Target, a nucleotidyltransferase domain protein from an unclassified Synechococcus (possibly one domain of the full protein): MEPSLERPDQIYLFGSRARGDWDGLSDTDLLVVAANKHLAETWADQVLDSGLAEDVIGLDREAWAQLPKSTSVVWRNAAKVAIPLLAERP

Starting design, a 75-residue minibinder: SPKEMEILHAAELAAGLHYLIEPSPEEALEQGREVAEMLMREMGIDSERIKQRFLSEAESFLKEFAARIRAKRAQ

The predicted pose of the binder on its target:
Amino acid sequence: MEPSLERPDQIYLFGSRARGDWDGLSDTDLLVVAANKHLAETWADQVLDSGLAEDVIGLDREAWAQLPKSTSVVWRNAAKVAIPLLAERP
Amino acid sequence: SPKEMEILHAAELAAGLHYLIEPSPEEALEQGREVAEMLMREMGIDSERIKQRFLSEAESFLKEFAARIRAKRAQ
């Protein structure tokens, strides 16, 4: 039986898709942010299994918050251009 | 346009992701529409064509996606 899962905080679209490369030749890259690493990885696995994306990375809240401070230019840019896909609900 | 295609793709992804989190096709479509509208505002695009294309394309996408997810979860 599937346990009840706390929702992720956000799922972001990043990589070449975030830059508007729509022609279908680029893989879809998603980043799941959740309350803890286990939850984030569980959602990332479910998203991968669903076929919605080719690559999915799960980060907990702390790891997400540290991306703008990363020594990697690639990670800092990813955090800067990421597109949130979970709209807020009343 | 390339921006319009980006918006449609992101909105469909958002709809699919919402369905995974809460399996309601109607709510998933509404959330995808909200993402499309948010992106249009951020990009300064006001396109009735994007709205109509989203409604048309996302409904078909979600029917197929939901059927696949239901089948997997029934295993």
């Amino acid at each position: 039986m599937e346990p009840s899962l706390e929702r992720p905080d956000q799922i972001y679209l990043f990589g070449s898709r975030a830059r508007g490369d729509w022609d279908g030749l680029s893989d879809t890259d998603l980043l799941v942010v959740a309350a803890n690493k286990h939850l984030a990885e569980t959602w990332a696995d479910q998203v991968l299994d669903s076929g919605l994306a080719e690559d999915v990375i799960g980060l907990d809240r702390e790891a997400w918050a540290q991306l703008p401070k990363s020594t990697s230019v690639v990670w800092r840019n990813a955090a800067k251009v990421a597109i949130p896909l979970l709209a807020e609900r009343p | 346009s390339p921006k319009e295609m980006e918006i449609l793709h992101a909105a469909e992804l958002a709809a699919g992701l919402h369905y995974l989190i809460e399996p309601s096709p109607e709510e998933a479509l509404e959330q995808g529409r909200e993402v499309a509208e948010m992106l249009m505002r951020e990009m300064g695009i006001d396109s009735e064509r994007i709205k109509q294309r989203f409604l048309s394309e996302a409904e078909s996408f979600l029917k197929e996606f939901a059927a696949r997810i239901r089948a997997k979860r029934a295993q």

The site was built around hydrophobic target residues: I11, L13 and L30 on strands, W43 and V47 on a helix, and L52, I83, L85 and L86 in loops. The binder's first helix laid L13, L17, L20 and I21 across this surface. Its second helix met the target loop at I83 to L85, and its third ran past target D49, S50 and L52.

Nothing was measured in a lab: the structures were predicted, and each effect was judged from a model's assessment of the interface. Each candidate was one edit to the parent sequence, the best design up to that point.

## Candidate 1: E6M

Binder E6, on the first helix, only grazed target R17 and I83. With methionine there, the model found binding about as likely as before, and the parent sequence stood. M6 rested against target I83, while binder L13 lost contact with target L13, so a small gain and a small loss may have cancelled.

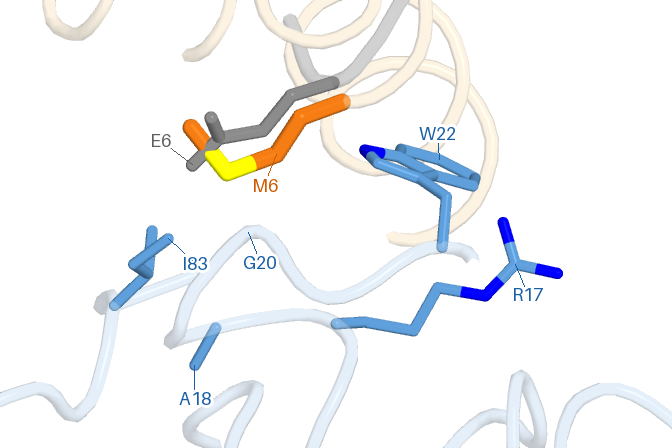
Binder edit E6M, with the old side chain in gray, the new one in orange, and target residues including R17, W22 and I83 in blue. These views use one predicted model apiece and draw its polar contacts as dashes; the discussion ignores those that don't recur across predictions.

## Candidate 2: E6F

The same glutamate, at the fringe of target R17 and I83, became phenylalanine. The predicted chance of binding hardly moved, and the edit was dropped. The ring reached target W22 and I83. Binder L13 traded target L13 for L30, and binder H9 lost its hydrogen bond and packing with target T28, perhaps offsetting the ring's contacts.

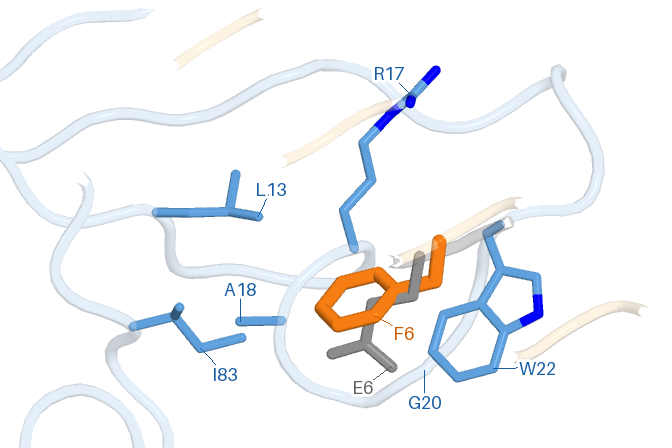
Binder edit E6F beside target R17, W22 and I83.

## Candidate 3: E6Y

Tyrosine next replaced binder E6 and its faint contacts with target R17 and I83. By the model this was a tie, so E6 stayed. Y6 lay against target L13, R17 and W22, while binder H9 stopped packing against target T28 and binder L13 left target L13. Three larger side chains had found contacts without benefit, suggesting that extra packing at this edge counted for little.

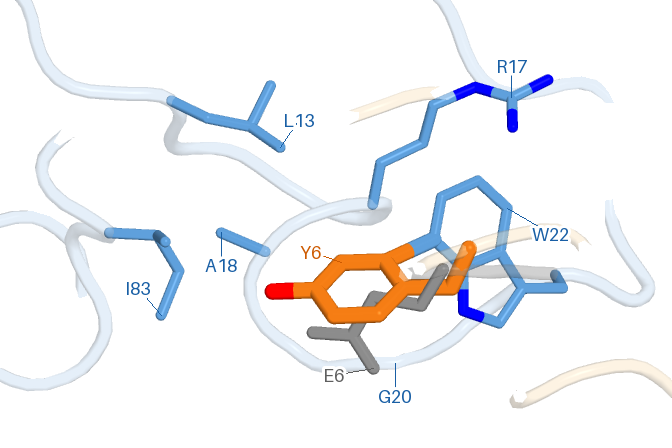
Binder edit E6Y with target L13, R17, W22 and I83.

## Candidate 4: Q31E

Binder Q31, on the second helix, brushed target A87 and E88 and was changed to glutamate. The candidate was judged no more or less likely to bind and was set aside. E31 formed a hydrogen bond to the backbone of target A87, though placing a negative charge near target E88 may have cost as much as the bond gave.

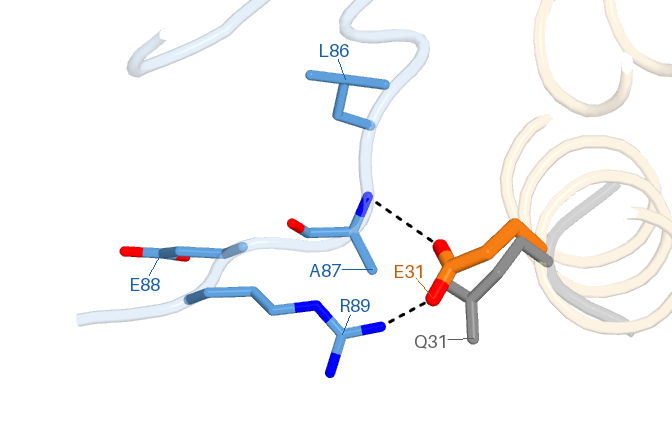
Binder edit Q31E next to target L86, A87, E88 and R89.

## Candidate 5: A10G

This edit removed the methyl group of binder A10, a first-helix residue in marginal contact with target L13 and L85. Predicted binding held level, and the parent sequence kept alanine. G10 only skimmed target W22 and L85, so the methyl had probably added little to the interface.

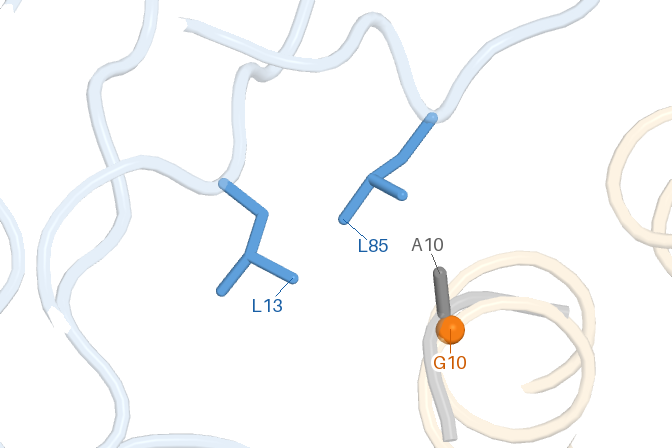
Binder edit A10G with target L13 and L85.

## Candidate 6: G16W

Binder G16, on the first helix and just within reach of target L52, became tryptophan. The model rated this candidate less likely to bind, and it was discarded. W16 pressed against target L52, and binder Q31 gained a hydrogen bond to the backbone of target A87. However, binder H9 lost its contacts with target T28, and binder K72 its salt bridge with target D49. Changes so widely spread suggested that the bulky ring had shifted how the binder sat.

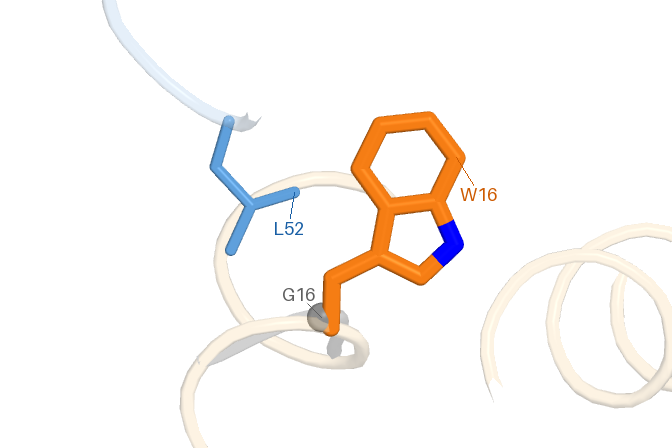
Binder edit G16W beside target L52.

## Candidate 7: L20I

On the first helix, binder L20 lay against target V47 and S50 before being swapped for isoleucine. The swap made no real difference to the modelled likelihood of binding and was not kept. I20 retained target S50 and exchanged V47 for L52. A hydrophobic side chain of equal size apparently served about as well despite its different branching.

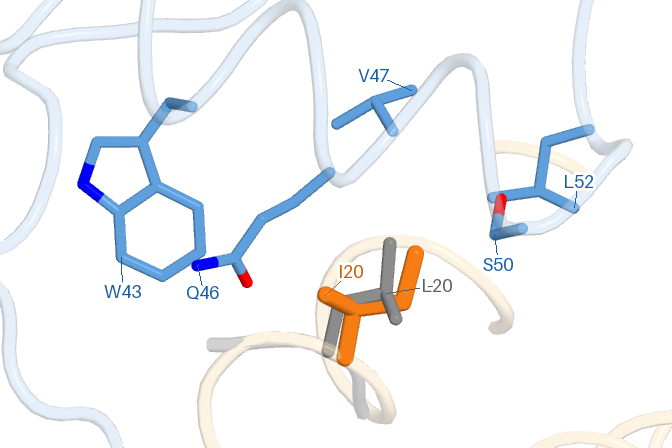
Binder edit L20I among target W43, V47, S50 and L52.

## Candidate 8: F65G

The ring of binder F65, on the third helix, covered target S50 and L52, and this edit removed it. Binding became less likely in the model, so the parent sequence retained phenylalanine. G65 had no lasting contact with the target. The salt bridge from binder K72 to target D49 also disappeared, and binder L13 moved from target L13 to L30. Lost hydrophobic cover was the likely cost, possibly compounded by glycine's tendency to loosen a helix.

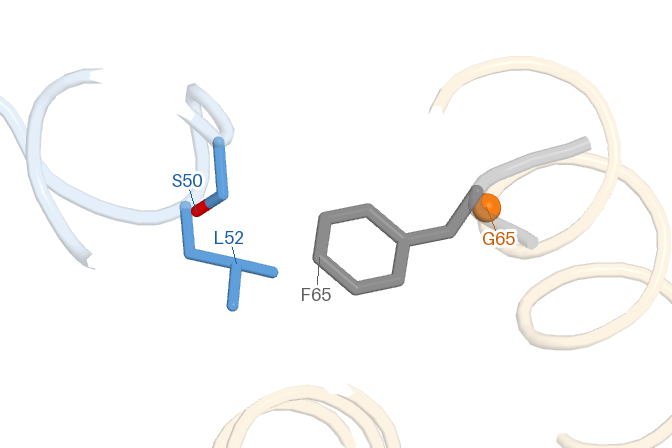
Binder edit F65G with target S50 and L52.

## Candidate 9: K72E

Binder K72, on the third helix, held target D49 through a salt bridge and a hydrogen bond to its backbone. Reversing the charge left the design about as likely to bind, by the model, and lysine stayed. E72 made no stable target contact, and binder H9 no longer packed against target T28. The charge pair probably contributed little, as is common where water competes for both partners.

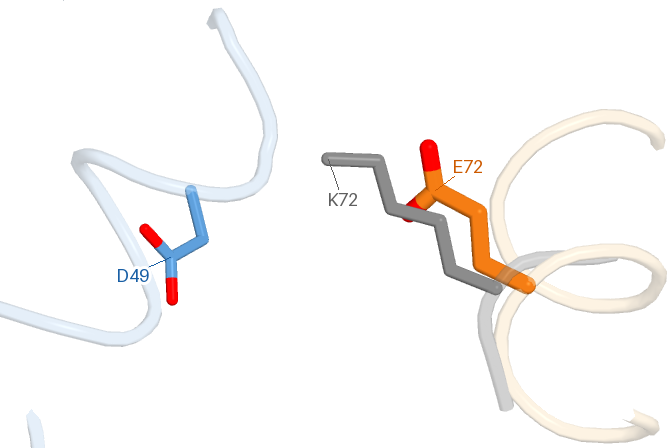
Binder edit K72E near target D49.

## Candidate 10: R68A

Alanine replaced binder R68, which had reached from the third helix to hydrogen bond with the backbone of target S50. The prediction was essentially unchanged, and the parent sequence carried on. A68 did not engage the target, and packing between binder H9 and target T28 lapsed again. This polar link also appeared dispensable.

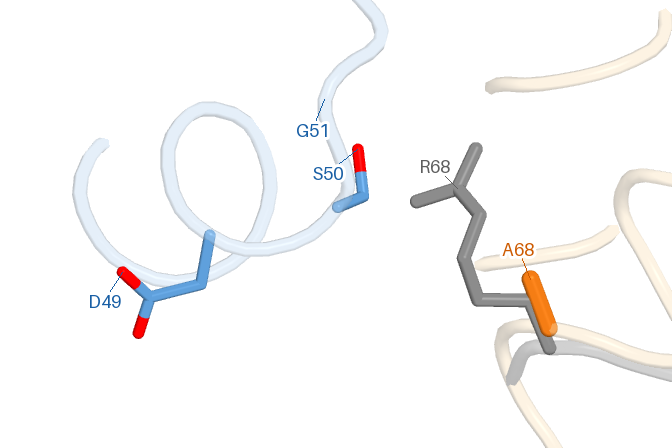
Binder edit R68A with target D49, S50 and G51.

## Candidate 11: I69T

Binder I69, seated against target S50 on the third helix, was changed to threonine. The result was less likely to bind according to the model, and it went no further. T69 lost steady contact with the target. Binder Q31 picked up target A87, binder L13 switched from target L13 to L30, and binder H9 lost its packing with target T28. A smaller, polar residue probably filled the space beside binder F65 less well, and threonine also tends to suit helices poorly.

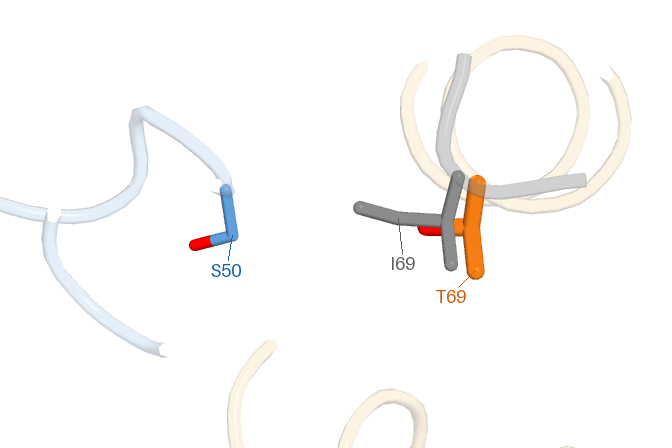
Binder edit I69T beside target S50.

## Candidate 12: H18Q

Binder H18, on the first helix, leaned on target L86 and was replaced with glutamine. By the model, this candidate was more likely to bind, and it became the parent sequence. Q18 exchanged that packing for a hydrogen bond to the backbone of target A87. Binder Q31 now packed against target L85 and bonded to its backbone. Binder L13 shifted from target L13 to L30 and binder H9 lost packing with target T28, but both changes had occurred before without benefit. The likelier explanation was that two glutamine amides, each able to donate and accept hydrogen bonds, suited the exposed backbone of this target loop.

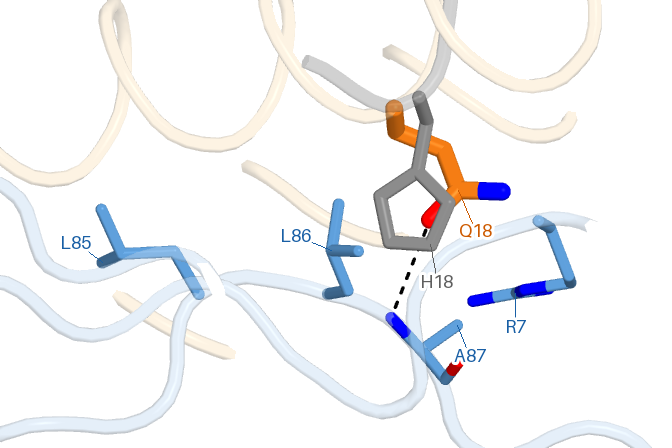
Binder edit H18Q with target R7, L85, L86 and A87.

## Candidate 13: M38R

In the parent sequence carrying Q18, binder M38 on the second helix lightly touched target I83 and P84. Arginine in its place neither raised nor lowered the predicted chance of binding appreciably, and was not adopted. R38 bonded to the backbone of target P84, but binder Q18 lost its bond to target A87 and binder Q31 its packing against target L85. One hold on the loop seemed to have replaced another.

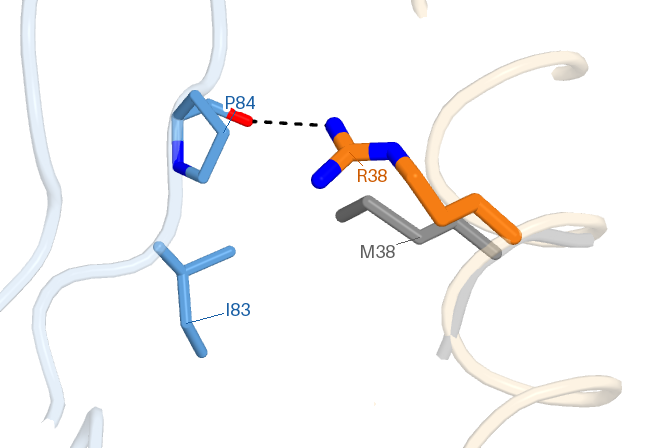
Binder edit M38R beside target I83 and P84.

## Candidate 14: A11G

Binder A11, a first-helix residue with no persistent target contact, became glycine. The modelled likelihood of binding rose, and the edit joined H18Q in the parent sequence. G11 made no steady contact either, and none was noted as gained or lost elsewhere, so the contacts did not explain the result. A subtle adjustment in how the binder's helices sat was one untested possibility.

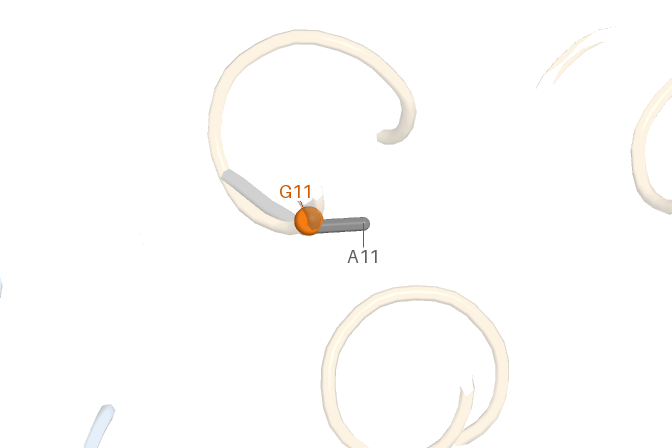
Binder edit A11G, with no target residue near enough to be drawn.

## Candidate 15: M38R

Arginine was tried again at binder position 38, now with G11 present and M38 resting on target I83. The model again put the candidate on a par with the parent sequence, and methionine remained. R38 packed against target P84 and bonded to its backbone. Target R17 gained a hydrogen bond and packing from binder H9 but lost its salt bridges with binder E6 and E42, which looked like another even trade.

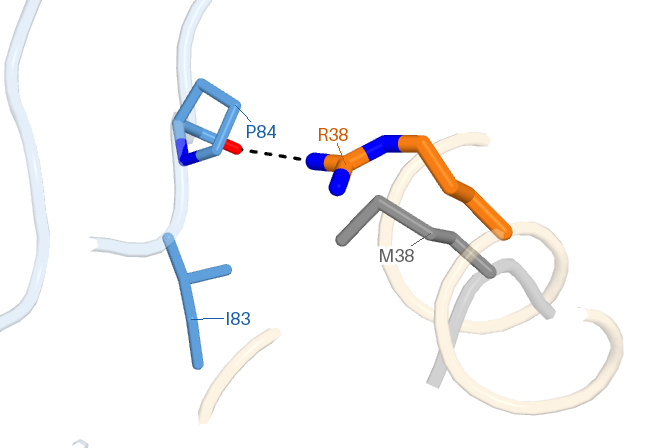
Binder edit M38R shown with target I83 and P84.

## Candidate 16: L39M

Binder L39, on the second helix, sat against target I83 and was changed to methionine. Binding came out about equally likely in the prediction, so leucine was retained. M39 touched the same target residue, suggesting that either hydrophobic side chain could cover it.

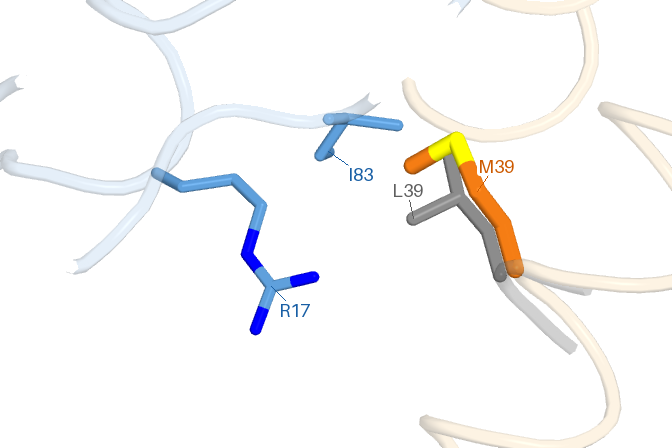
Binder edit L39M near target R17 and I83.

## Final design

The best design overall, carrying A11G and H18Q: SPKEMEILHAGELAAGLQYLIEPSPEEALEQGREVAEMLMREMGIDSERIKQRFLSEAESFLKEFAARIRAKRAQ

By the model, it was far more likely to bind than the starting design, and its interface was predicted with confidence.

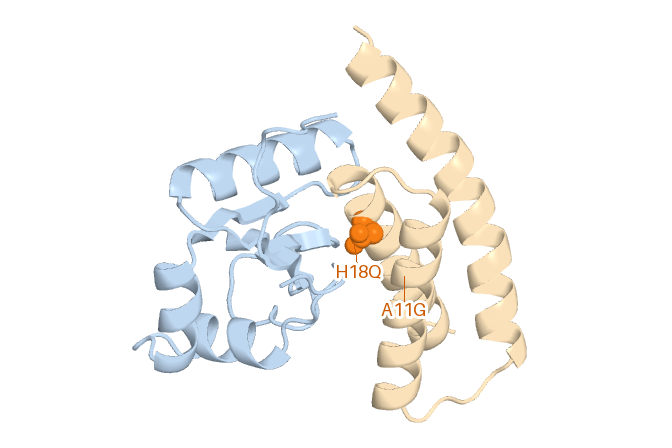
The whole final complex, with the target in pale blue, the binder in pale orange, and side chains that differ from the start as orange spheres.

## What the predictions favored for this target

The predictions favored a hydrophobic helix face across the middle of the site. In the final design, binder L13 and L17 shared target L30, L52 and L85, with L17 also reaching target I11 and V47. Binder I21 met target R7, P8, W43 and L86, while binder A14 and V35 flanked target L85. These positions were never edited, so their importance was inferred from contacts alone. Binder positions 20 and 39 each tolerated a similar hydrophobic residue.

On the binder's third helix, the model preferred large nonpolar side chains at F65 and I69, which together with F61 covered target S50 and L52. The polar contacts of binder R68 and K72 could each be given up separately with little predicted effect.

Along the target loop from L85 to A87, the favored arrangement had neutral amides, binder Q18 and Q31, hydrogen bonding to the backbone. Salt bridges bordered the final interface, from binder E6 and E42 to target R17 and from binder E22 and E27 to target R89, though no edit isolated their value. Glycine was preferred to alanine at binder position 11 for reasons that remained unclear.

Larger residues at binder position 6 and arginine at 38 made new contacts without predicted gain. The changes to avoid, by the model, were tryptophan's bulk at binder G16 and the loss of nonpolar packing at binder F65 or I69.